# Editing an antibody against a Bacillota carrier domain-containing protein

The target is a carrier domain-containing protein from Bacillota: MTDVKDFVYETVAKAFGIPVAKVNDQLNLLADLDAKSTNYFPIINDIDDEYDLDLQYQEFRTRCTTVGDIIKLVEEEI

The starting antibody Fv, numbered sequentially along each chain (its residues are marked VH or VL, the target's left unmarked): VH: EVKLQESGPSLVKPSQTLSLTCSVTGDTRKVRRVSWIRQFPGNRLEYMGFVSYRGTTYYNPSLKSRISITRDTSKNQYYLDLNSVTTEDTAVYYCANRRVHYWGQGTTVTVSS VL: DIELTQSPATLSVTPGNSVSISCRASQSNTDGDIYLKFFWYQQKSHESPRLLIKYGRELFSGIPSRFSGSGSGTDFTLSINSVETEDLAVYFCQQSFEKLRTFGGGTKLEIK

Modelled complex:
């Protein structure tokens, strides 16, 4: 029942330790949040578990520059 | 809670097509991809492939010319067709969600003349 | 194809003792990360497999804490502390480093 946008926002907020209110579609994972593999994998695993997916790390990195890109990827896969 | 259940014939003759159904009940929204896995005599497990809710498929290259995995989302059913079977296809066939958190009980298929 | 080599093929253990089961992958995950798509399953006689450990080391919900997973790269271990009689089963490792999942050959745990 969880909306994809809402879930992705919460997962990103949790992975980076920031309030969900500071998350938006344009937020850049590397440039704005200084994402490391230790941030990416919790996001990937939470999404995989919630939506029954099997996202590969390298593909995720290539396709997902912003939070909006994550939402788009998940919506295409479900 | 999600439940998966395999059904289909238990005996298939060589050269025929093996056709199985996986029925999904319970919290069906938690199943977005269904995988088929088989277990040969002697316990060896082989991943056969999956189909997603949207109809995207992936097939084990060793089976690619013989396998088709499809679904009917209105019935929450997923299907395996394996063409041109031989005795080497004798196995227990399982369906599972793509993450293989939930497995069906399995159905034994014997290929024999 | 990524081959998984499990060892040993058979273990025999007295209840209360601990065991370890090894699984070696023919190729490493190219990501090189501890959050690997590597899984352990238990299969009891006449049952389907059930998930024990996900992502190499994360205990699946409802699984007793005497089970644990470790490893990285190509070498992975399932440990069972203080084995109980209910642990009689065959154990399989499984990798999802690529779309083609593969399984180890299994380790039969026997209880003395």
């Amino acid at each position: 029942m969880t909306d994809v946008k809402d879930f992705v926002y919460e997962t990103v907020a949790k992975a980076f330790g920031i309030p969900v209110a500071k998350v938006n579609d344009q937020l850049n994972l590397l440039a704005d949040l200084d994402a490391k593999s230790t941030n990416y994998f919790p996001i990937i695993n939470d999404i995989d578990d919630e939506y029954d997916l099997d996202l590969q790390y390298q593909e995720f990195r290539t396709r997902c520059t912003t939070v909006g890109d994550i939402i788009k990827l998940v919506e295409e896969e479900i | 809670e999600v439940k998966l259940q395999e059904s289909g014939p238990s005996l298939v003759k060589p050269s025929q097509t093996l056709s199985l159904t996986c029925s999904v009940t319970g919290d069906t929204r938690k199943v977005r991809r269904v995988s088929w896995i088989r277990q040969f005599p002697g316990n060896r497990l082989e991943y056969m492939g999956f189909v997603s809710y949207r109809g995207t498929t992936y097939y084990n290259p060793s089976l690619k010319s013989r396998i088709s995995i499809t679904r009917d989302t209105s019935k929450n059913q997923y299907y395996l067709d394996l063409n041109s079977v031989t005795t080497e296809d004798t196995a227990v066939y399982y369906c599972a969600n793509r993450r293989v958190h939930y497995w069906g009980q399995g159905t034994t298929v014997t290929v024999s003349s | 194809d990524i081959e998984l080599t499990q060892s040993p093929a058979t273990l025999s253990v007295t209840p209360g003792n601990s065991v370890s089961i090894s699984c070696r992958a023919s190729q490493s995950n190219t990501d090189g990360d501890i959050y690997l798509k590597f899984f352990w399953y238990q299969q009891k006689s006449h049952e389907s497999p059930r998930l024990l450990i996900k992502y190499g080391r994360e205990l699946f919900s409802g699984i007793p804490s005497r089970f644990s997973g470790s490893g990285s790269g190509t070498d992975f271990t399932l440990s069972i502390n203080s084995v109980e009689t209910e642990d009689l089963a065959v154990y399989f490792c499984q990798q999802s480093f690529e779309k083609l999942r593969t399984f180890g050959g299994g380790t039969k745990l026997e209880i003395k």

All structures and binding changes here are predicted, not measured.

## Trial 1: VH N97Q and VL D33R

Problem: VH N97 hydrogen-bonds to target D52, while VL D33 grazes S37. Might VH N97Q with VL D33R be expected to weaken binding?

Solution: No; binding should be similar, and the template stays. The glutamine only brushes D52, and the arginine skims S37 and T38. The lost hydrogen bond seems to be tolerated in this pairing.

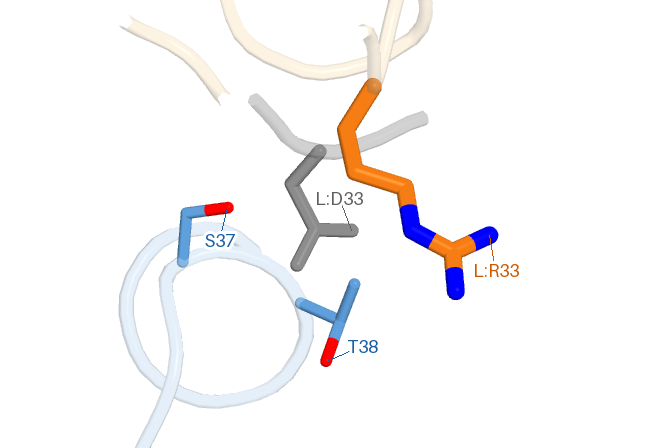
VL D33R near target S37 and T38, with the old side chain gray, the new one orange and target residues blue. Each close-up shows one of several predicted models, with close polar atoms joined by dashes; some don't hold up in repeat predictions, and the text doesn't count them.

## Trial 2: VH R98Y and VL Y55F

Problem: VH R98 lies against target D52, L53 and D54, salt-bridging the last. VL Y55 touches N45 and hydrogen-bonds to D49. Any binding benefit from VH R98Y plus VL Y55F?

Solution: No predicted benefit, no harm; neither is kept. The tyrosine covers the same loop and bonds to D52 through its backbone, while the phenylalanine loses D49. Gains and losses may cancel.

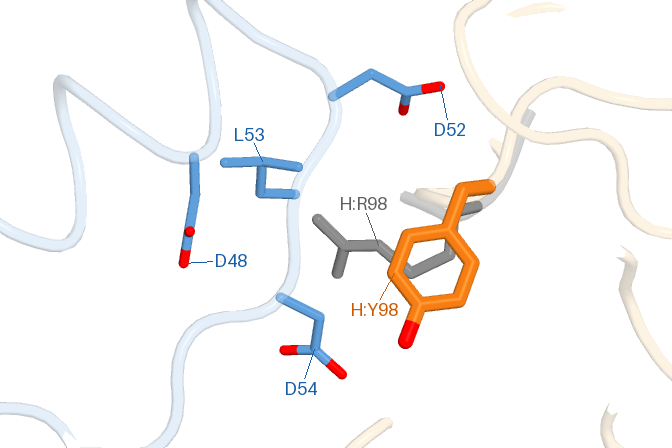
VH R98Y with target D48, D52, L53 and D54.

## Trial 3: VL K54P

Problem: Framework residue VL K54 forms a salt bridge with target D49. Would VL K54P be worth keeping?

Solution: Not especially; predicted binding barely changes. Proline makes no lasting contact, but VH R32 reaches M1 and D52, and VL S96 bonds to D54, perhaps compensating.

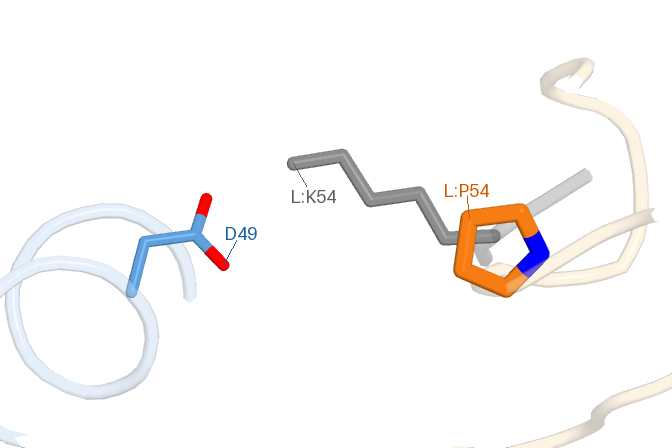
VL K54P near target D49.

## Trial 4: VL F97H

Problem: VL F97 only brushes target Q56. Might the VL F97H variant bind more poorly?

Solution: No; similar binding is expected, so phenylalanine stays. Histidine is equally distant from Q56, and new contacts from VL D31 and VL I34 bring no evident gain.

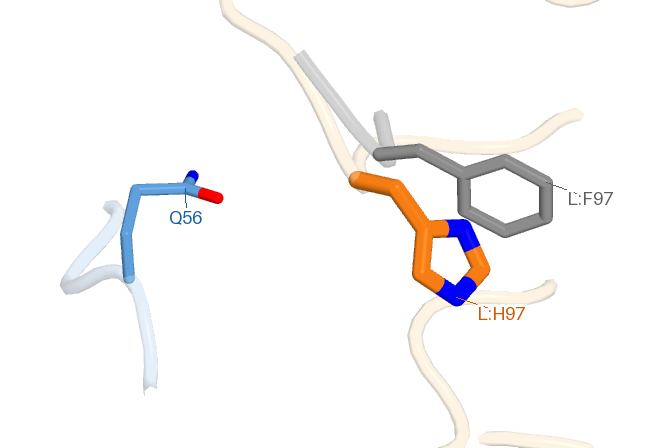
VL F97H beside target Q56.

## Trial 5: VL K37H

Problem: VL K37 salt-bridges target D48 and D54 and bonds to the L55 backbone. Is there anything to gain from VL K37H?

Solution: The prediction shows neither gain nor loss, and lysine remains. Histidine gives up those bonds and rests against F41. VH R99 picks up a salt bridge to D54, which may cushion the loss.

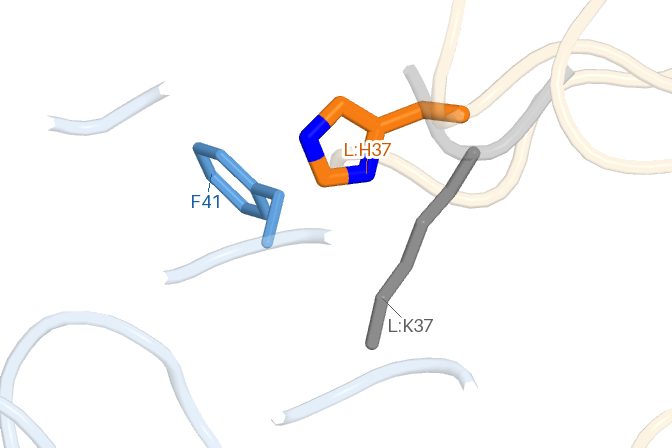
VL K37H beside target F41.

## Trial 6: VL Y35F

Problem: VL Y35 leans on target F41. If VL Y35F were adopted, would it earn its place?

Solution: Not really; modelled binding hardly moves, and the edit is dropped. Phenylalanine keeps the F41 contact, suggesting that the hydroxyl contributes little.

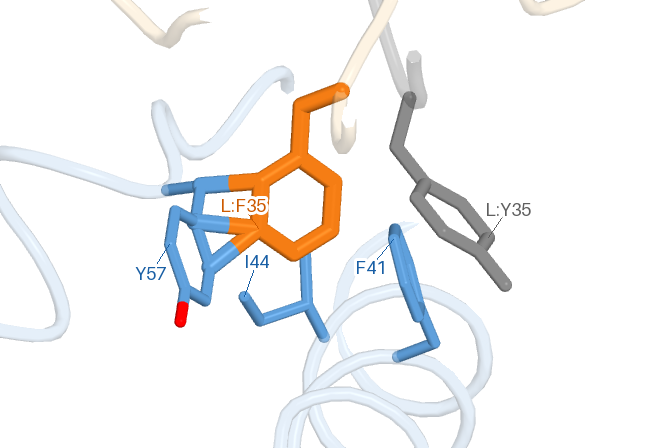
VL Y35F with target F41, I44 and Y57.

## Trial 7: VH R98G

Problem: VH R98, in CDR-H3, covers target D52 to D54, with a bond to the L53 backbone and a salt bridge to D54. Might VH R98G be expected to bind more poorly?

Solution: No; it should bind far better, and it becomes the template. Glycine bonds to D52 through its backbone, VH R32 settles against D52, and VL S96 bonds to D54 and Q56.

The tyrosine in trial 2 makes that backbone bond too, so the bond alone is an unlikely explanation. Removing the side chain probably lets the surrounding loops fit more comfortably.

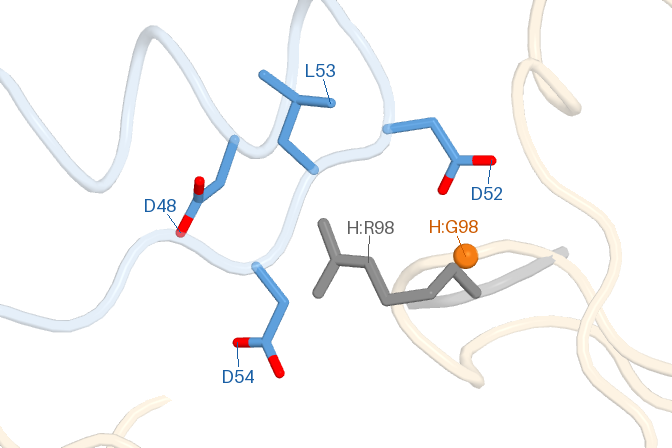
VH R98G with target D48, D52, L53 and D54.

## Trial 8: VH G98S

Problem: VH G98 meets target D52 through a backbone hydrogen bond. Any binding benefit from VH G98S?

Solution: None. It's a predicted liability, so glycine stays. Serine keeps the bond and adds another to the D52 backbone, so the contacts don't explain the decline. The position may need glycine's small size or backbone freedom.

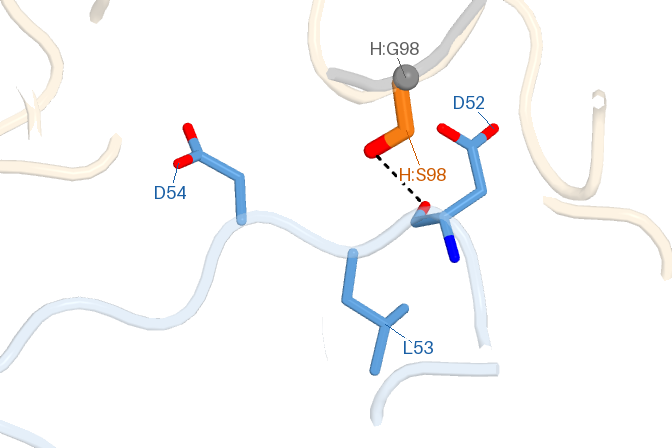
VH G98S with target D52, L53 and D54.

## Trial 9: VL T30N

Problem: VL T30 has no persistent contact with the target. Would VL T30N be worth keeping?

Solution: Not especially; predicted binding is about level. Asparagine reaches Q58, but this peripheral contact apparently adds little.

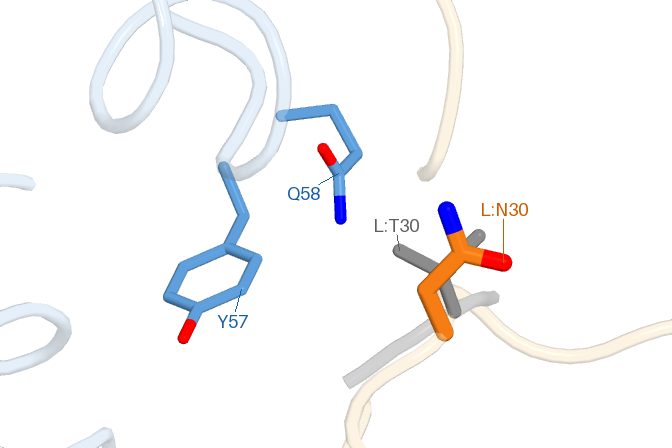
VL T30N near target Y57 and Q58.

## Trial 10: VH N97S and VL D31G

Problem: VH N97 hydrogen-bonds to target D52, and VL D31 rests on Y57. Might VH N97S with VL D31G weaken binding?

Solution: Yes, poorer binding is expected, and both are discarded. The smaller residues scarcely reach their partners, and VH R99 loses its backbone bond to D52. A looser hold on D52 or Y57 could be responsible.

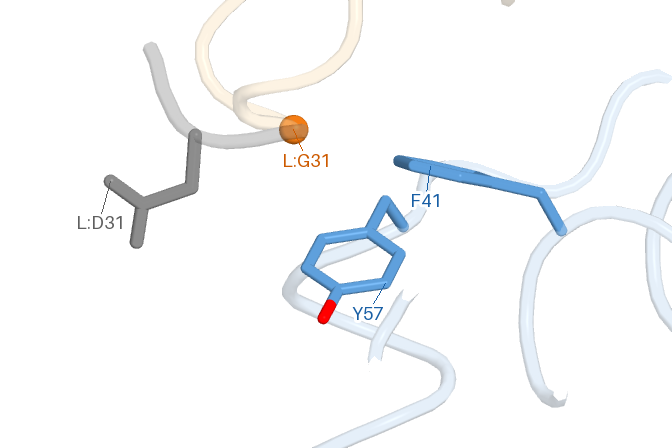
VL D31G near target F41 and Y57.

## Trial 11: VH R33K and VL Y55F

Problem: VH R33 bonds to target D52 and holds E77 by both a salt bridge and a bond to its backbone. VL Y55 touches N45 and bonds to D49. Any benefit from VH R33K plus VL Y55F?

Solution: None; the pair is predicted to hurt binding and is set aside. Lysine keeps D52 and the salt bridge but misses the E77 backbone, while phenylalanine cannot hydrogen-bond to D49. Either loss may matter.

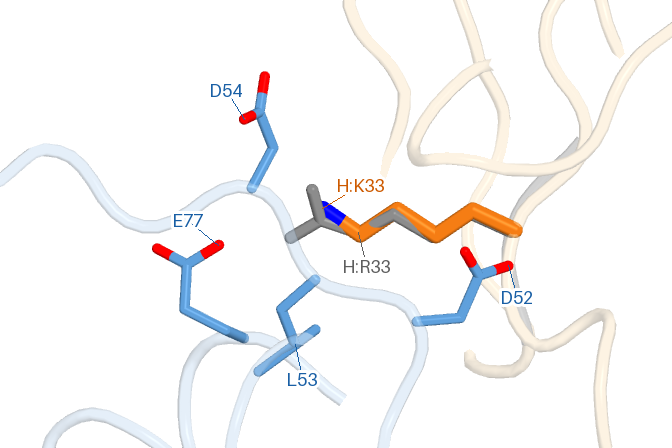
VH R33K with target D52, L53, D54 and E77.

## Trial 12: VL K37R and VL R101K

Problem: VL K37 engages target D48, D54 and the L55 backbone, and VL R101 also salt-bridges D54. Would VL K37R with VL R101K be worth keeping?

Solution: Yes, predicted binding improves, and both enter the template. Each keeps its earlier bonds. VL R37 also touches F41 and hydrogen-bonds to N45, as does the VL L36 backbone. Arginine's broad, charged tip plausibly links more partners than lysine can, though the two edits share the credit.

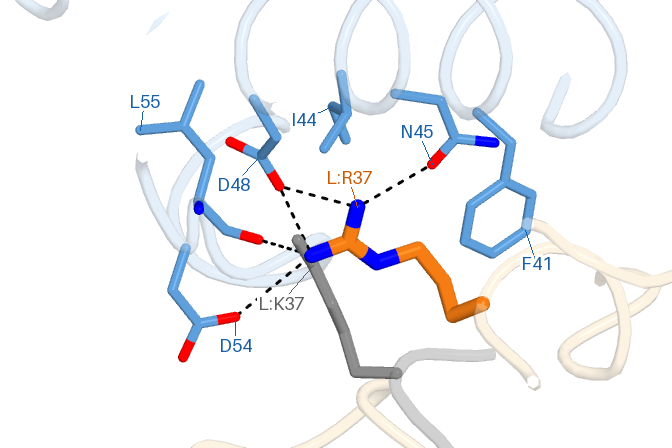
VL K37R with target F41, N45, D48, D54 and L55.

## Trial 13: VL G32D and VL L36I

Problem: VL G32 grazes target S37. VL L36 sits against F41 and bonds to N45 through its backbone. Might VL G32D with VL L36I bind more poorly?

Solution: Yes, weaker binding is expected, so the template stands. Neither new residue holds a contact, and VL R37 loses F41 and N45. Replacing a flexible glycine, or adding a branch near the backbone, may reshape CDR-L1.

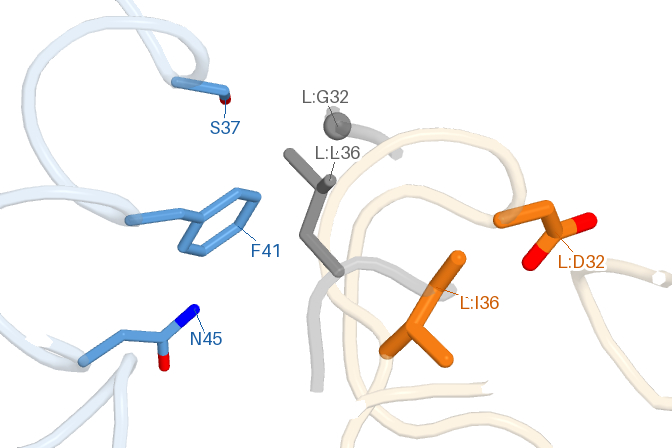
VL L36I and VL G32D near target S37, F41 and N45.

## Trial 14: VH R33N and VL D33W

Problem: VH R33 bonds to target D52 and salt-bridges E77, while VL D33 skims S37 and F41. Any benefit from VH R33N plus VL D33W?

Solution: No benefit and no harm are predicted, so neither is adopted. Asparagine keeps the backbone bond to D52 but loses E77, while tryptophan spreads over S37, T38 and F41. Better packing may offset the missing salt bridge.

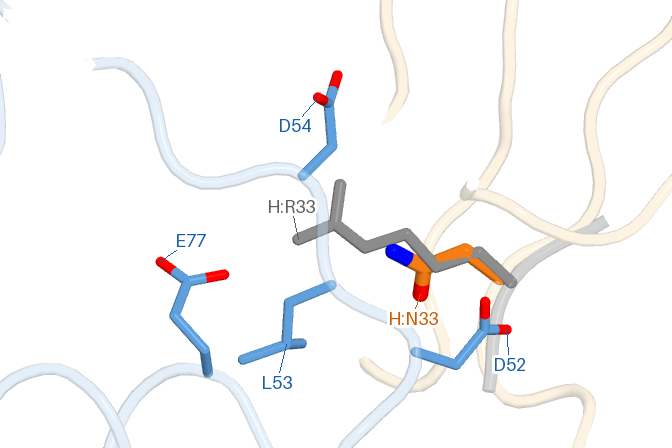
VH R33N with target D52, L53, D54 and E77.

## Trial 15: VH H101T and VL R37M

Problem: VH H101 brushes target D49. VL R37 engages F41, N45, D48, D54 and L55. Would VH H101T with VL R37M be worth keeping?

Solution: No, predicted binding declines. Threonine makes no lasting contact, methionine retains only F41, and VL L36 loses its bond to N45. Dismantling the arginine's polar network is the likelier cause, though it isn't tested alone.

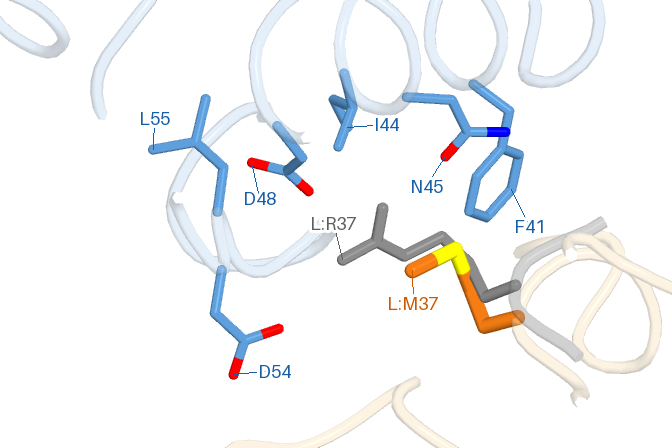
VL R37M with target F41, N45, D48, D54 and L55.

## Trial 16: VH R54H

Problem: VH R54 lies against target I78 and bonds to the E76 and I78 backbones. Might VH R54H be expected to weaken binding?

Solution: No; binding should be similar, and arginine stays. Histidine loses E76 but keeps both interactions with I78, which seem sufficient at the target's C-terminus.

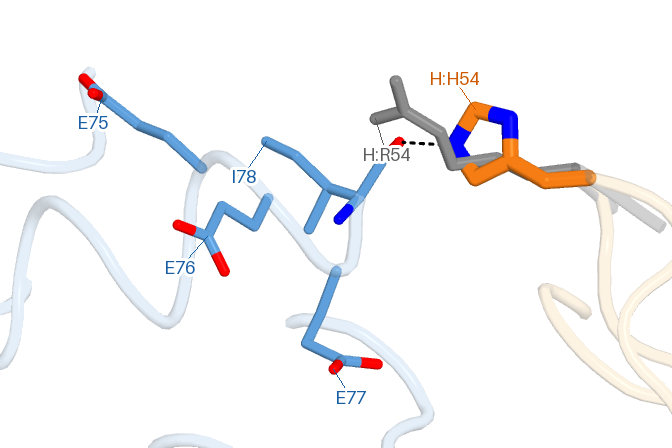
VH R54H beside target E75 to I78.

## Trial 17: VL D33M and VL Y55N

Problem: VL D33 barely reaches target S37 and F41. VL Y55 touches N45 and D49, hydrogen-bonding to the latter. Any benefit from VL D33M plus VL Y55N?

Solution: Yes, a predicted benefit, and both are kept. Methionine lies across S37, T38 and F41, and asparagine preserves the N45 contact and D49 bond. VL D31 trades Y57 and R61 for S37. Added hydrophobic packing and a more compact hydrogen-bond donor may each help.

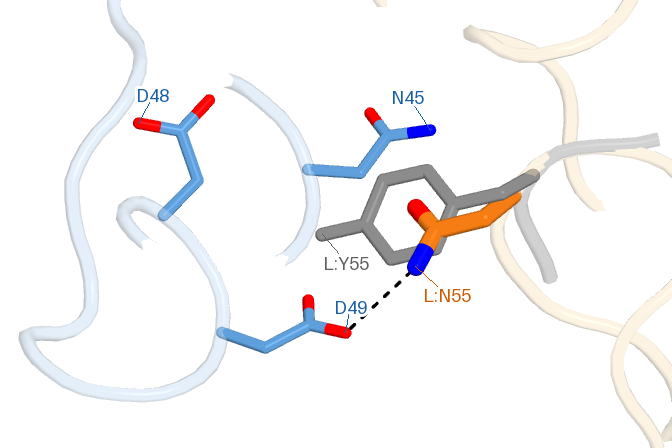
VL Y55N with target N45, D48 and D49.

## What this target wants from a binder

The best design comes from trial 17 and carries VH R98G with VL D33M, K37R, Y55N and R101K. It is predicted to bind far better than the start, with a confidently modelled interface: VH: EVKLQESGPSLVKPSQTLSLTCSVTGDTRKVRRVSWIRQFPGNRLEYMGFVSYRGTTYYNPSLKSRISITRDTSKNQYYLDLNSVTTEDTAVYYCANGRVHYWGQGTTVTVSS VL: DIELTQSPATLSVTPGNSVSISCRASQSNTDGMIYLRFFWYQQKSHESPRLLIKNGRELFSGIPSRFSGSGSGTDFTLSINSVETEDLAVYFCQQSFEKLKTFGGGTKLEIK

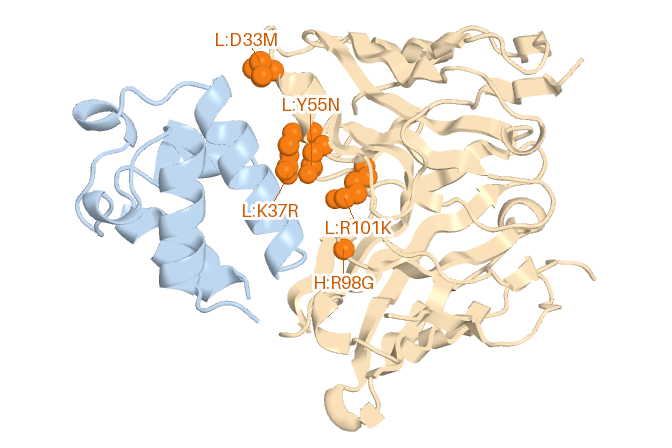
The final complex, with the target pale blue, the binder pale orange and changed side chains as orange spheres.

The predictions favor a close backbone fit around target D52, supplied by VH R32, R33, G98 and R99 and backed by the VH N97 side chain. Glycine at VH 98 is the clearest preference, outperforming both arginine and serine.

They also favor positive side chains facing the acidic patch of D48, D49 and D54, chiefly VH R99, VL R37 and VL K101. Not every salt bridge is needed, as the VL K54 trial shows. Around F41, the favored residues are hydrophobic: VL M33 and VL L36. Facing D49, VL 55 appears to suit a hydrogen-bond donor such as asparagine.

The predictions argue against adding a side chain at VH 98. Paired edits also suggest avoiding changes that loosen the hold on D52, pull CDR-L1 away from F41 and N45, or leave VL 37 nonpolar.